Reshaping a nanobody against a flavodoxin-like domain

The surface this nanobody covers combines a helix bearing aromatic and basic side chains with neighbouring strands and loops that offer both hydrophobic contact and hydrogen bonds. It belongs to a flavodoxin-like domain-containing protein from unclassified Clostridia. All structures and outcomes here are computed, and none is a laboratory measurement.

Target sequence: MKILIAYYSKTGNTQFVAEKLAEELSKENTVEVKKIELKKPLGIFKGSWEAIRGKEPEILDLGISPADYDMVCIGCPIWAFNPHPAFNSIVSQCGSLSGIKTAVFATHGGQKKNALGKMVERVKDKGAEKVLYADFMVEDKEKTARKIESFAINLLSGF

Starting nanobody: QVQLVESGGGSVQAGGSLRLSCVASGDLSGYNWRGWFRQAPGKEREGVAALITSSGTTYYADSVKGRFTVSLDNAKNTVYLQMNSLKPEDTALYYCAAIRLLGLDEGQPVLSYYWGQGTQVTVSA

A model of the two together, with the target as the first chain:
């Protein structure tokens, strides 16, 4: 399969998960990893408000076309119990996800609430049908590594 | 024990005004946000306005910008929401919140909330 992993990461935690997931998937697939950048950095207070409001900040255009891939995985950190606002912008830029295997993933320190449910809802609004998802707790690196491996297996067999 | 008590809700006709108050009691050390949220029947709770107590910086939902004003009286430990030019769409249960940034867990904000019990605002056409 040709797999896209697109993600936003502020501190490197989501980047770590994305890179490890890419390593596992690349064993038998072609994987492209794209780090998404904001046009303007979001500070903690404004970023938390925008996460609470579900805003879509401007991102640098990296030319994402989901139609070029068999699978698209989109990741971000959780801010203020919501997906980071950059996730909303990535999904908005994607266009249609109809007929494309779609997955979402999030990183957090234990405080996630229904952030994953909101992520799944957004990609379904773009036409994704069955959406696989996972969350990763950054402080427990050994559990995180095992969960990334399990998620990779599920992505290859669970659609 | 921290308590937040809202008041000032009620019924008003469209175009009218209301002023909500939220009196905080107890130890709010580190709870440097004050916010107003609302929940209409069958809808999720949404953020309406917020204020950072140390800087006075305010944030508003786009739907209320120019009509609503959040403010704080430190001496009375009271946050206000002045609601002008009210519309039927503003009908909701309004909650006050005190919010603490517990810290950055790997640069990711982790928040803690105290909530009031809510005060009803009803705007008739």
């Amino acid at each position: 399969m040709k797999i896209l992993i697109a993600y936003y990461s502020k501190t490197g935690n989501t980047q770590f998960v994305a890179e490890k997931l890419a390593e596992e998937l690349s064993k038998e697939n072609t994987v492209e990893v794209k780090k998404i950048e904001l046009k303007k950095p979001l500070g903690i207070f404004k970023g938390s408000w925008e996460a609470i409001r579900g805003k879509e900040p401007e991102i640098l255009d990296l030319g994402i076309s989901p139609a070029d891939y068999d699978m698209v995985c989109i990741g971000c950190p959780i801010w203020a119990f919501n997906p980071h606002p950059a996730f909303n912008s990535i999904v908005s830029q994607c266009g249609s996800l109809s007929g494309i295997k779609t997955a979402v993933f999030a990183t957090h320190g234990g405080q996630k609430k229904n952030a994953l449910g909101k992520m799944v809802e957004r990609v379904k609004d773009k036409g994704a049908e069955k959406v696989l998802y996972a969350d990763f707790m950054v402080e427990d690196k050994e559990k995180t590594a095992r969960k990334i491996e399990s998620f990779a297996i599920n992505l290859l067999s669970g659609f | 024990q921290v308590q937040l008590v809202e008041s000032g809700g009620g019924s008003v006709q469209a175009g009218g005004s209301l002023r909500l108050s939220c009196v905080a009691s107890g130890d709010l050390s580190g709870y440097n946000w004050r916010g107003w949220f609302r929940q209409a029947p069958g809808k999720e709770r949404e953020g309406v306005a917020a204020l950072i107590t140390s800087s006075g910086t305010t944030y508003y939902a786009d739907s209320v910008k120019g009509r609503f004003t959040v403010s704080l009286d430190n001496a009375k430990n009271t946050v206000y929401l002045q609601m002008n030019s009210l519309k039927p769409e503003d009908t909701a249960l309004y909650y006050c919140a005190a919010i603490r940034l517990l810290g950055l867990d790997e640069g990711q904000p982790v928040l803690s909330y105290y909530w009031g019990q809510g005060t009803q605002v009803t705007v008739s056409a």

Numbering runs sequentially along each chain, without an antibody scheme. At the start, CDR1 and CDR2 lie against the target's helix around Phe45 and Trp49, while framework residues Glu46 and Asp62 form salt bridges with target Arg53 and Lys55. CDR3 reaches from target Ile44 across Trp79, Ala80 and Phe81 to His108. Each step changes the binder and is compared with the working design, the best one so far.

1. Y59W/L101V/L111I is predicted to bind worse. In the starting design, binder Tyr59 rests on target Lys46 and Trp49, Leu101 on Ile44 and Phe45, and Leu111 on Ala80. The variant cannot be placed with confidence, so its contacts are unknown. All three sites stay hydrophobic, which suggests that shape matters, though no single change can be blamed.

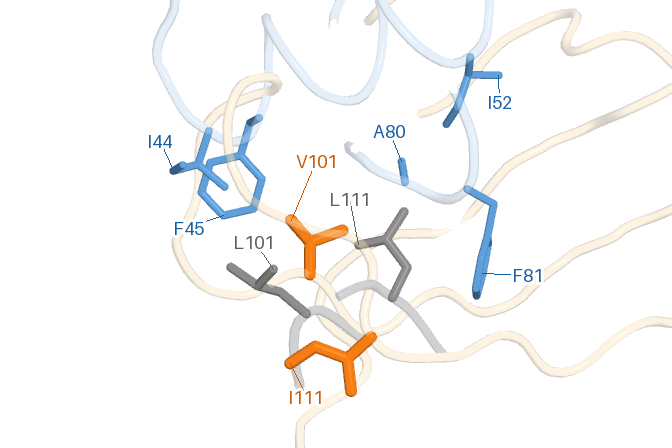
L111I and L101V, laid onto the earlier pose near target Ile44, Phe45 and Ala80, with old side chains gray, new ones orange and target residues blue. Dashes in these pictures mark polar contacts in a single prediction; a bond that most other predictions lack is treated as absent in the text.

2. G107D/P109R amounts to a predicted setback. Binder Gly107 only grazes target Thr11 and Trp79, while Pro109 sits against Ile44 and Trp79. No reliable pose emerges. Two charges beside this largely nonpolar patch may be costly to shield from water.

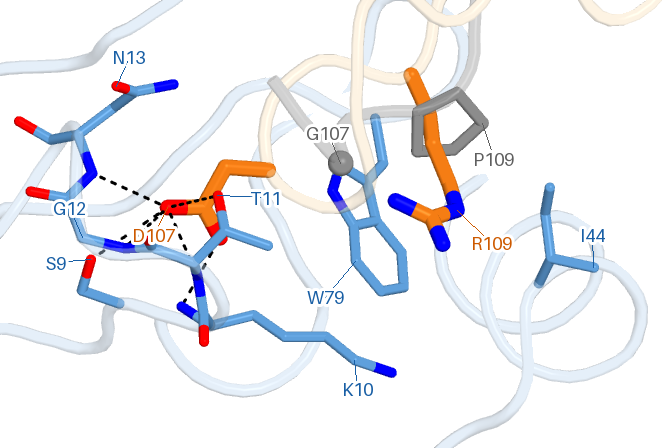
G107D and P109R near target Thr11, Ile44 and Trp79.

3. As for P109W, the binder is expected to end up binding worse. Tryptophan keeps this CDR3 position hydrophobic, yet the complex becomes uncertain. An indole may be too large for the space that proline fills beside target Ile44 and Trp79.

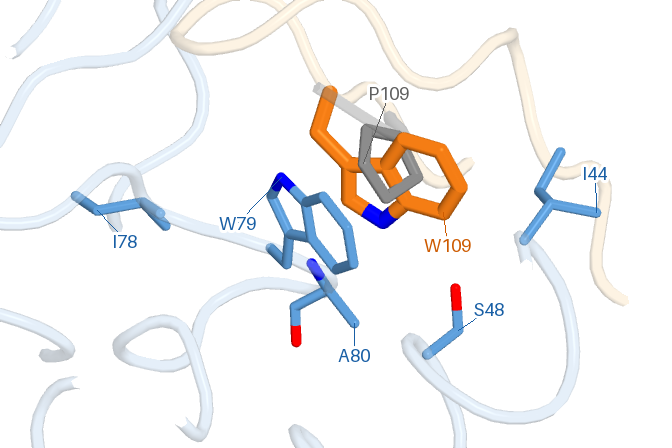
P109W beside target Ile44, Trp79 and Ala80.

4. L111A makes the binder's predicted hold on the target weaker. Alanine removes most of the CDR3 side chain that meets target Ala80. Lost packing is a possible cause in this version of the loop, but there is no dependable structure to show it.

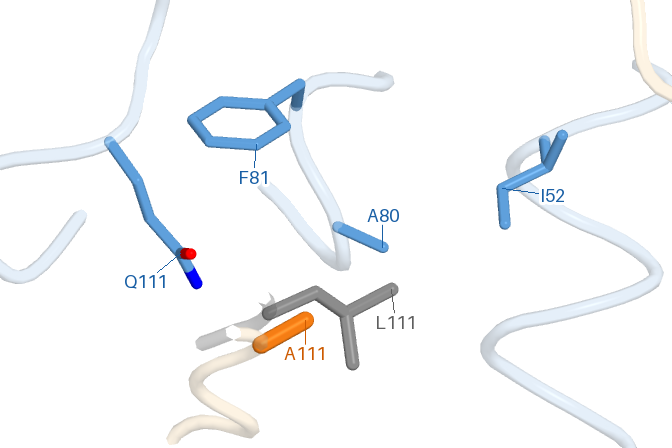
L111A near target Ala80 and Phe81.

5. With D105G/E106D/Q108E in place, the binder appears in the prediction to underperform the working design. Binder Asp105 and Glu106 make only glancing contact, whereas Gln108 lies against target Pro77, Trp79 and His108 and hydrogen-bonds to Thr107. The changes shift charge and flexibility along CDR3 together, and the unresolved pose cannot separate their effects.

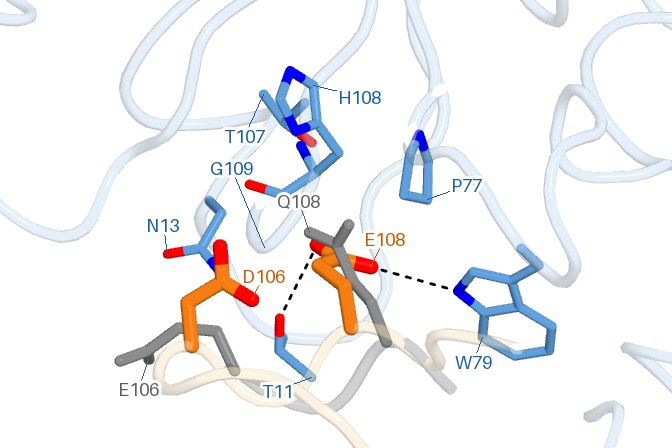
Q108E and E106D near target Asn13, Thr107 and His108.

6. Assessed by computation, Y59I/P109I falls short of the working design and has no trustworthy pose. The binder gives up the CDR2 ring against target Lys46 and Trp49, and the proline against Ile44 and Trp79. Isoleucine reproduces neither a flat aromatic face nor a constrained backbone, and either difference could matter.

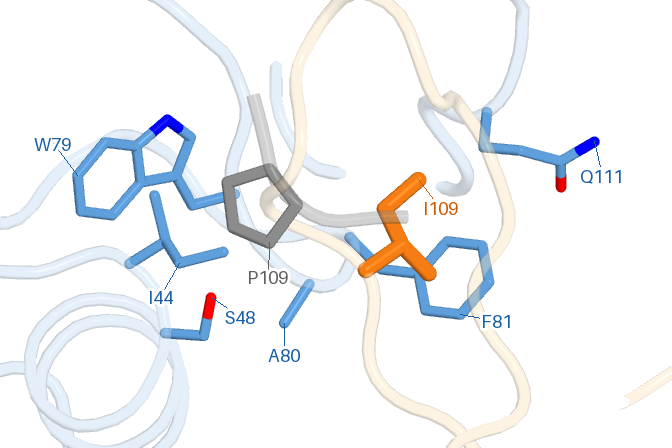
P109I near target Ile44, Trp79 and Ala80.

7. For Y113M, the predicted call is worse. Binder Tyr113, late in CDR3, leans on target Phe81. The methionine variant finds no clear placement, perhaps because a flexible chain is a poor substitute for contact between two rings.

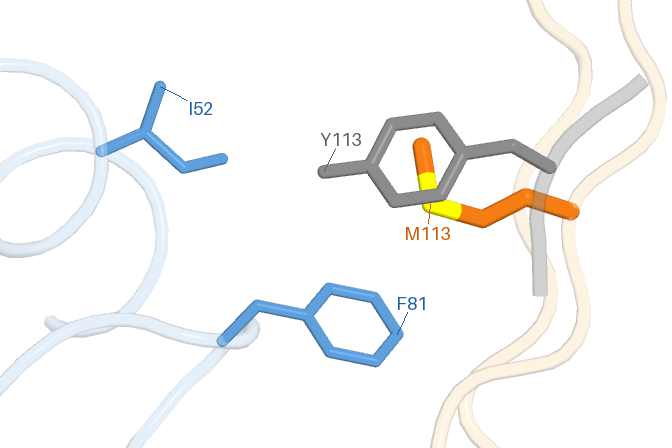
Y113M near target Phe81 and Ile52.

8. In summary, L104W is a computed setback. Leu104 in CDR3 touches target Ile44, and with tryptophan there the binding arrangement is left in doubt. The larger, stiffer side chain may crowd the target or disturb its own loop.

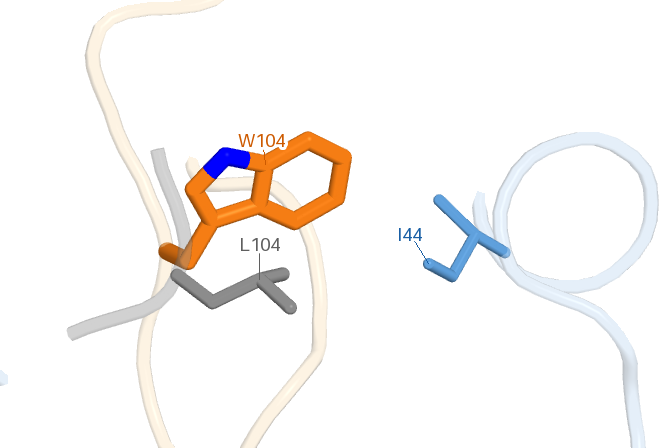
L104W beside target Ile44.

9. As for A50Y/I52L, the modelled binder ends up binding worse, without a settled pose. In CDR2, Ala50 sits against target Trp49 and Ile52 against Phe45. A site where a methyl group already reaches the target probably has little room for tyrosine, although the accompanying leucine may also contribute.

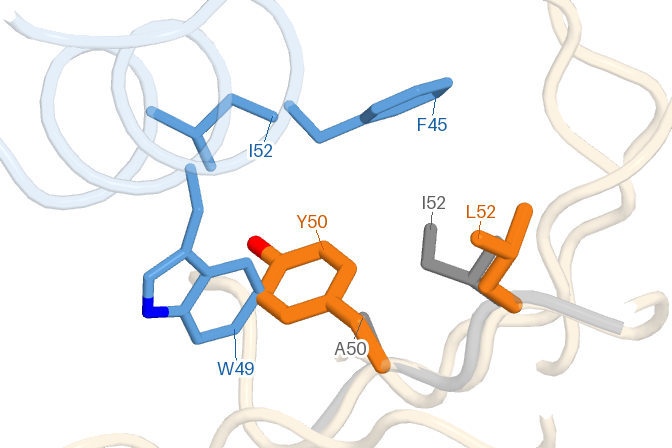
A50Y and I52L, laid onto the earlier pose near target Phe45 and Trp49.

10. Y113I is expected to make the binder engage the target less well. Again the ring facing target Phe81 is removed, and again the complex is poorly defined. Since both methionine and isoleucine fall short, hydrophobicity alone seems insufficient here.

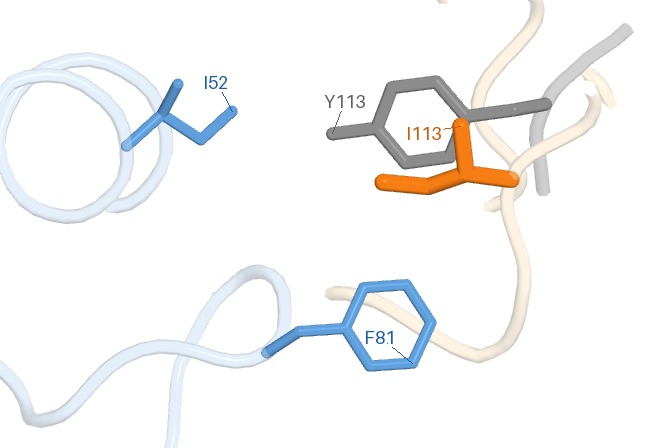
Y113I near target Phe81 and Ile52.

11. With W33I/D105Q/Y113G in place, the binder is predicted to trail the working design. It loses the CDR1 indole on target Phe45 and Ser48, the ring on Phe81, and a charge that only skirts target Gly109. No credible pose results. Stripping aromatic surface from separate parts of the interface is a plausible cause.

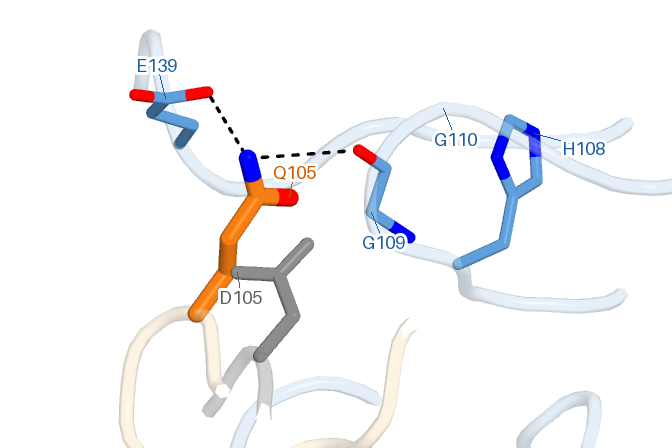
D105Q near target His108, Gly109 and Glu139.

12. Y59N, once assessed, underperforms the working design in the prediction, and its placement is uncertain. Short, polar asparagine is unlikely to cover target Lys46 and Trp49 as binder Tyr59 does. Together with the tryptophan and isoleucine variants, which carried other changes, this suggests a particular fit for tyrosine.

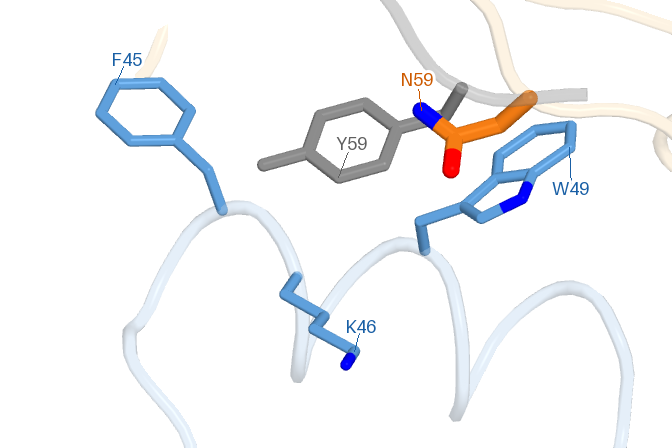
Y59N near target Phe45, Lys46 and Trp49.

13. W33F/A50L draws a predicted call of worse. The binder's ring against target Phe45 and Ser48 shrinks while its side chain against Trp49 grows, and no firm pose is obtained. Both variants that enlarge binder Ala50 fare poorly, which hints at crowding, though neither isolates that change.

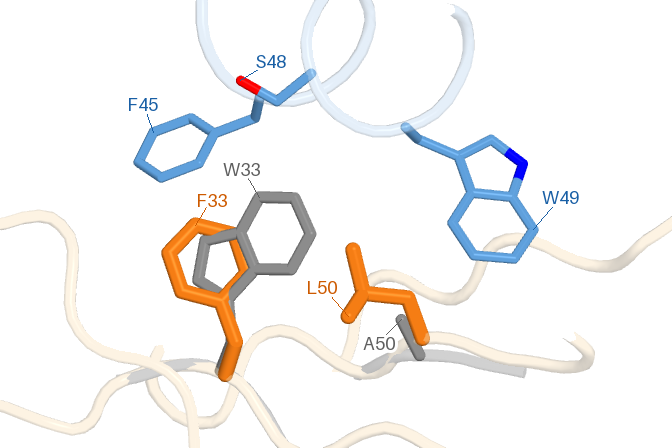
W33F and A50L near target Phe45, Ser48 and Trp49.

14. The summary for I52V/E106Y/P109V is a large predicted improvement, and this variant replaces the starting sequence as the working design. Binder Val52 keeps the contact with target Phe45. Where Glu106 only brushed the surface, Tyr106 lies against target Gly109 and Glu139 and makes a backbone hydrogen bond to Asn13. Binder Val109 still meets Ile44 and Trp79, and adds a main-chain hydrogen bond with target Ala80. Binder Gly107 gains a backbone bond to Trp79, while Gln108 lets go of target Pro77 and Thr107. Valine has the backbone NH that proline lacks, and tyrosine removes a negative charge near target Glu139. Either could help CDR3 settle, but the three changes share the credit.

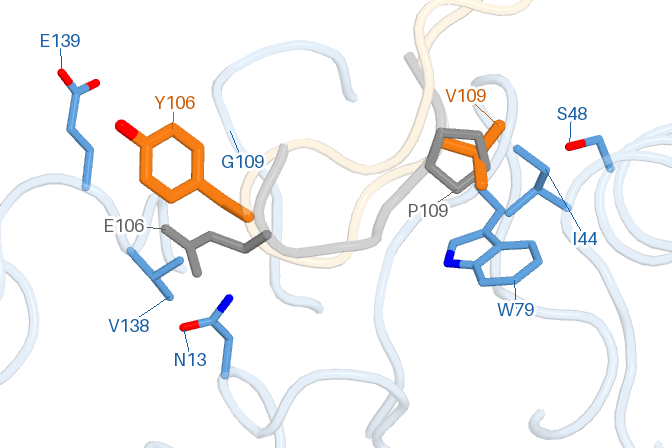
E106Y and P109V near target Asn13, Ile44, Trp79 and Glu139.

15. As for L101G/Q108Y, the binder is computed to end up binding far worse and can no longer be positioned reliably. Glycine deletes the side chain on target Ile44 and Phe45. Tyrosine replaces binder Gln108, which by now contacts target His108 and Gln111 and hydrogen-bonds to the backbone of Gly109 and Gln111. A hydrophobic gap, a crowded polar site, or both could be responsible.

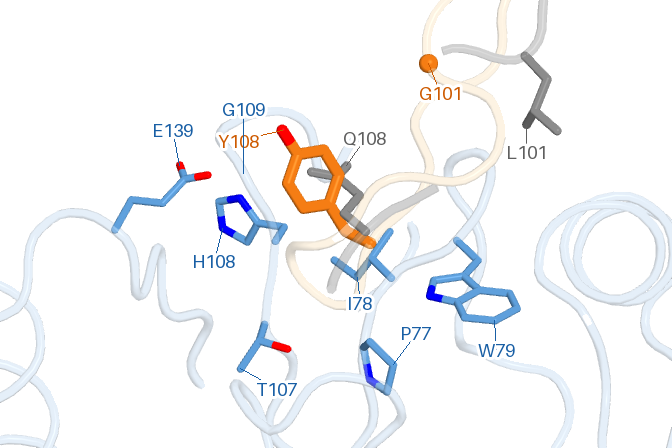
Q108Y and L101G, with target Trp79, Thr107 and His108 among the residues drawn.

16. Q108E makes no appreciable difference to predicted binding and is not kept at this step. Binder Glu108 gives up the glutamine's bonds to the target backbone, hydrogen-bonds to target Thr107, and nestles against Asn13, Pro77 and His108. Binder Asp105 and Tyr106 gain backbone bonds to target Thr11, while Tyr106 moves from Gly109 and Glu139 onto Asn13. The gains and losses seem to cancel.

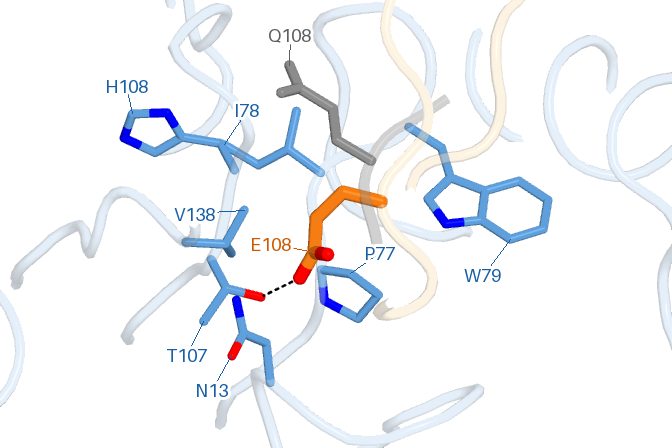
Q108E near target Asn13, Pro77, Thr107 and His108.

17. With L111A in place, the binder is predicted to outbind the working design, and the change is carried forward. Binder Ala111 touches target Phe81 as well as Ala80 and makes a backbone hydrogen bond to target Gln111. Binder Tyr113 regains its contact with Phe81. The same change is unfavorable in step 4, so its value depends on context. Perhaps the smaller side chain lets the loop approach more closely only after the changes of step 14.

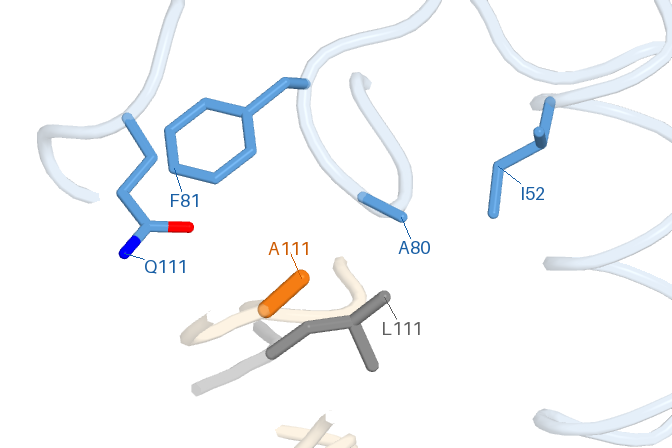
L111A near target Ala80, Phe81 and Gln111.

18. Assessed together, W33F/Q108E outperforms the working design in the prediction and is kept. Binder Phe33 retains target Phe45 and Trp49 but loses the tryptophan's contacts with Ser48 and Ile52. Binder Glu108 trades a bond to the backbone of target Gly109 for hydrogen bonds to Asn13 and Thr107, and lies against Pro77 and His108. Binder Tyr106 gains a main-chain bond with Asn13, while Gly107 loses one to Thr11. The polar site plausibly suits a carboxylate, but Q108E alone is neutral in step 16 and W33F is never isolated, so the source of the gain remains open.

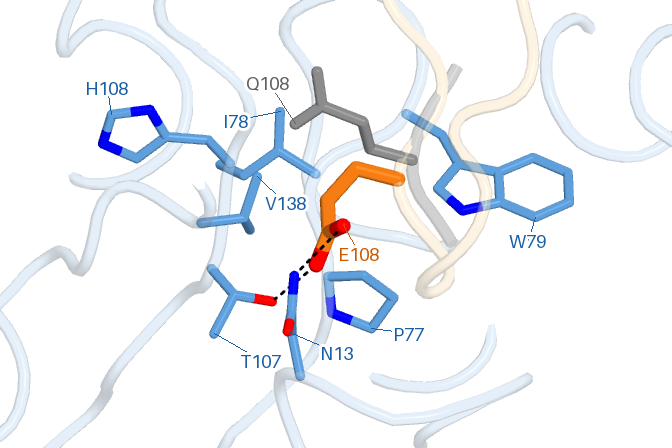
Q108E near target Asn13, Pro77, Thr107 and His108.

The best design overall carries W33F/I52V/E106Y/Q108E/P109V/L111A. It is predicted to bind far better than the start, with a confidently modelled interface.

Final nanobody: QVQLVESGGGSVQAGGSLRLSCVASGDLSGYNFRGWFRQAPGKEREGVAALVTSSGTTYYADSVKGRFTVSLDNAKNTVYLQMNSLKPEDTALYYCAAIRLLGLDYGEVVASYYWGQGTQVTVSA

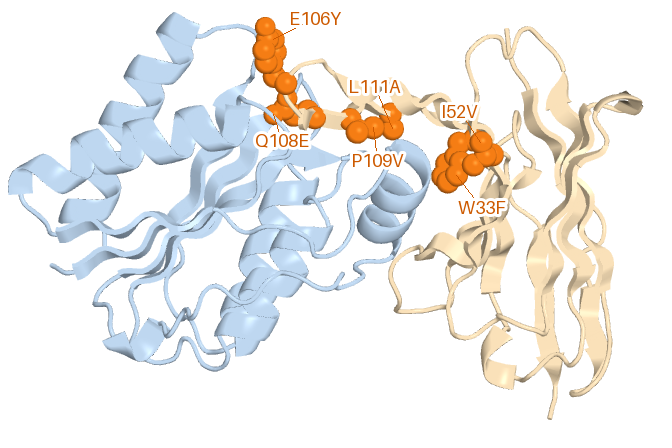
The final complex, with the target pale blue, the binder pale orange and side chains that differ from the start shown as orange spheres.

On the target's helix, the predictions favor closely fitted hydrophobic cover for Phe45 and Trp49. The binder supplies it with aromatic rings at 33 and 59, small side chains at 50 and 52, and leucine at 101. Its framework acids, Glu46 and Asp62, still pair with target Arg53 and Lys55, although they are never varied.

Along CDR3, the predictions favor a backbone free to hydrogen-bond with the target. Binder Tyr106 bonds to Asn13, Gly107 to Trp79, and Val109 to Ile78 and Ala80, with the valine side chain covering Ile44 and Trp79. Binder position 108 suits glutamine or glutamate, the latter bonding to target Asn13 and Thr107. Target Phe81 is best met by tyrosine at 113 and, in the remodelled loop, alanine at 111.

The predictions disfavor tryptophan at binder positions 104 and 109, and replacing Tyr59 or Tyr113 with nonaromatic residues. Less certainly, because the changes come in combination, they argue against bulk at 50 or 108, charge at 107 or 109, and trimming Leu101. A change that fares poorly in one version of the loop can still be favored once its neighbours have changed.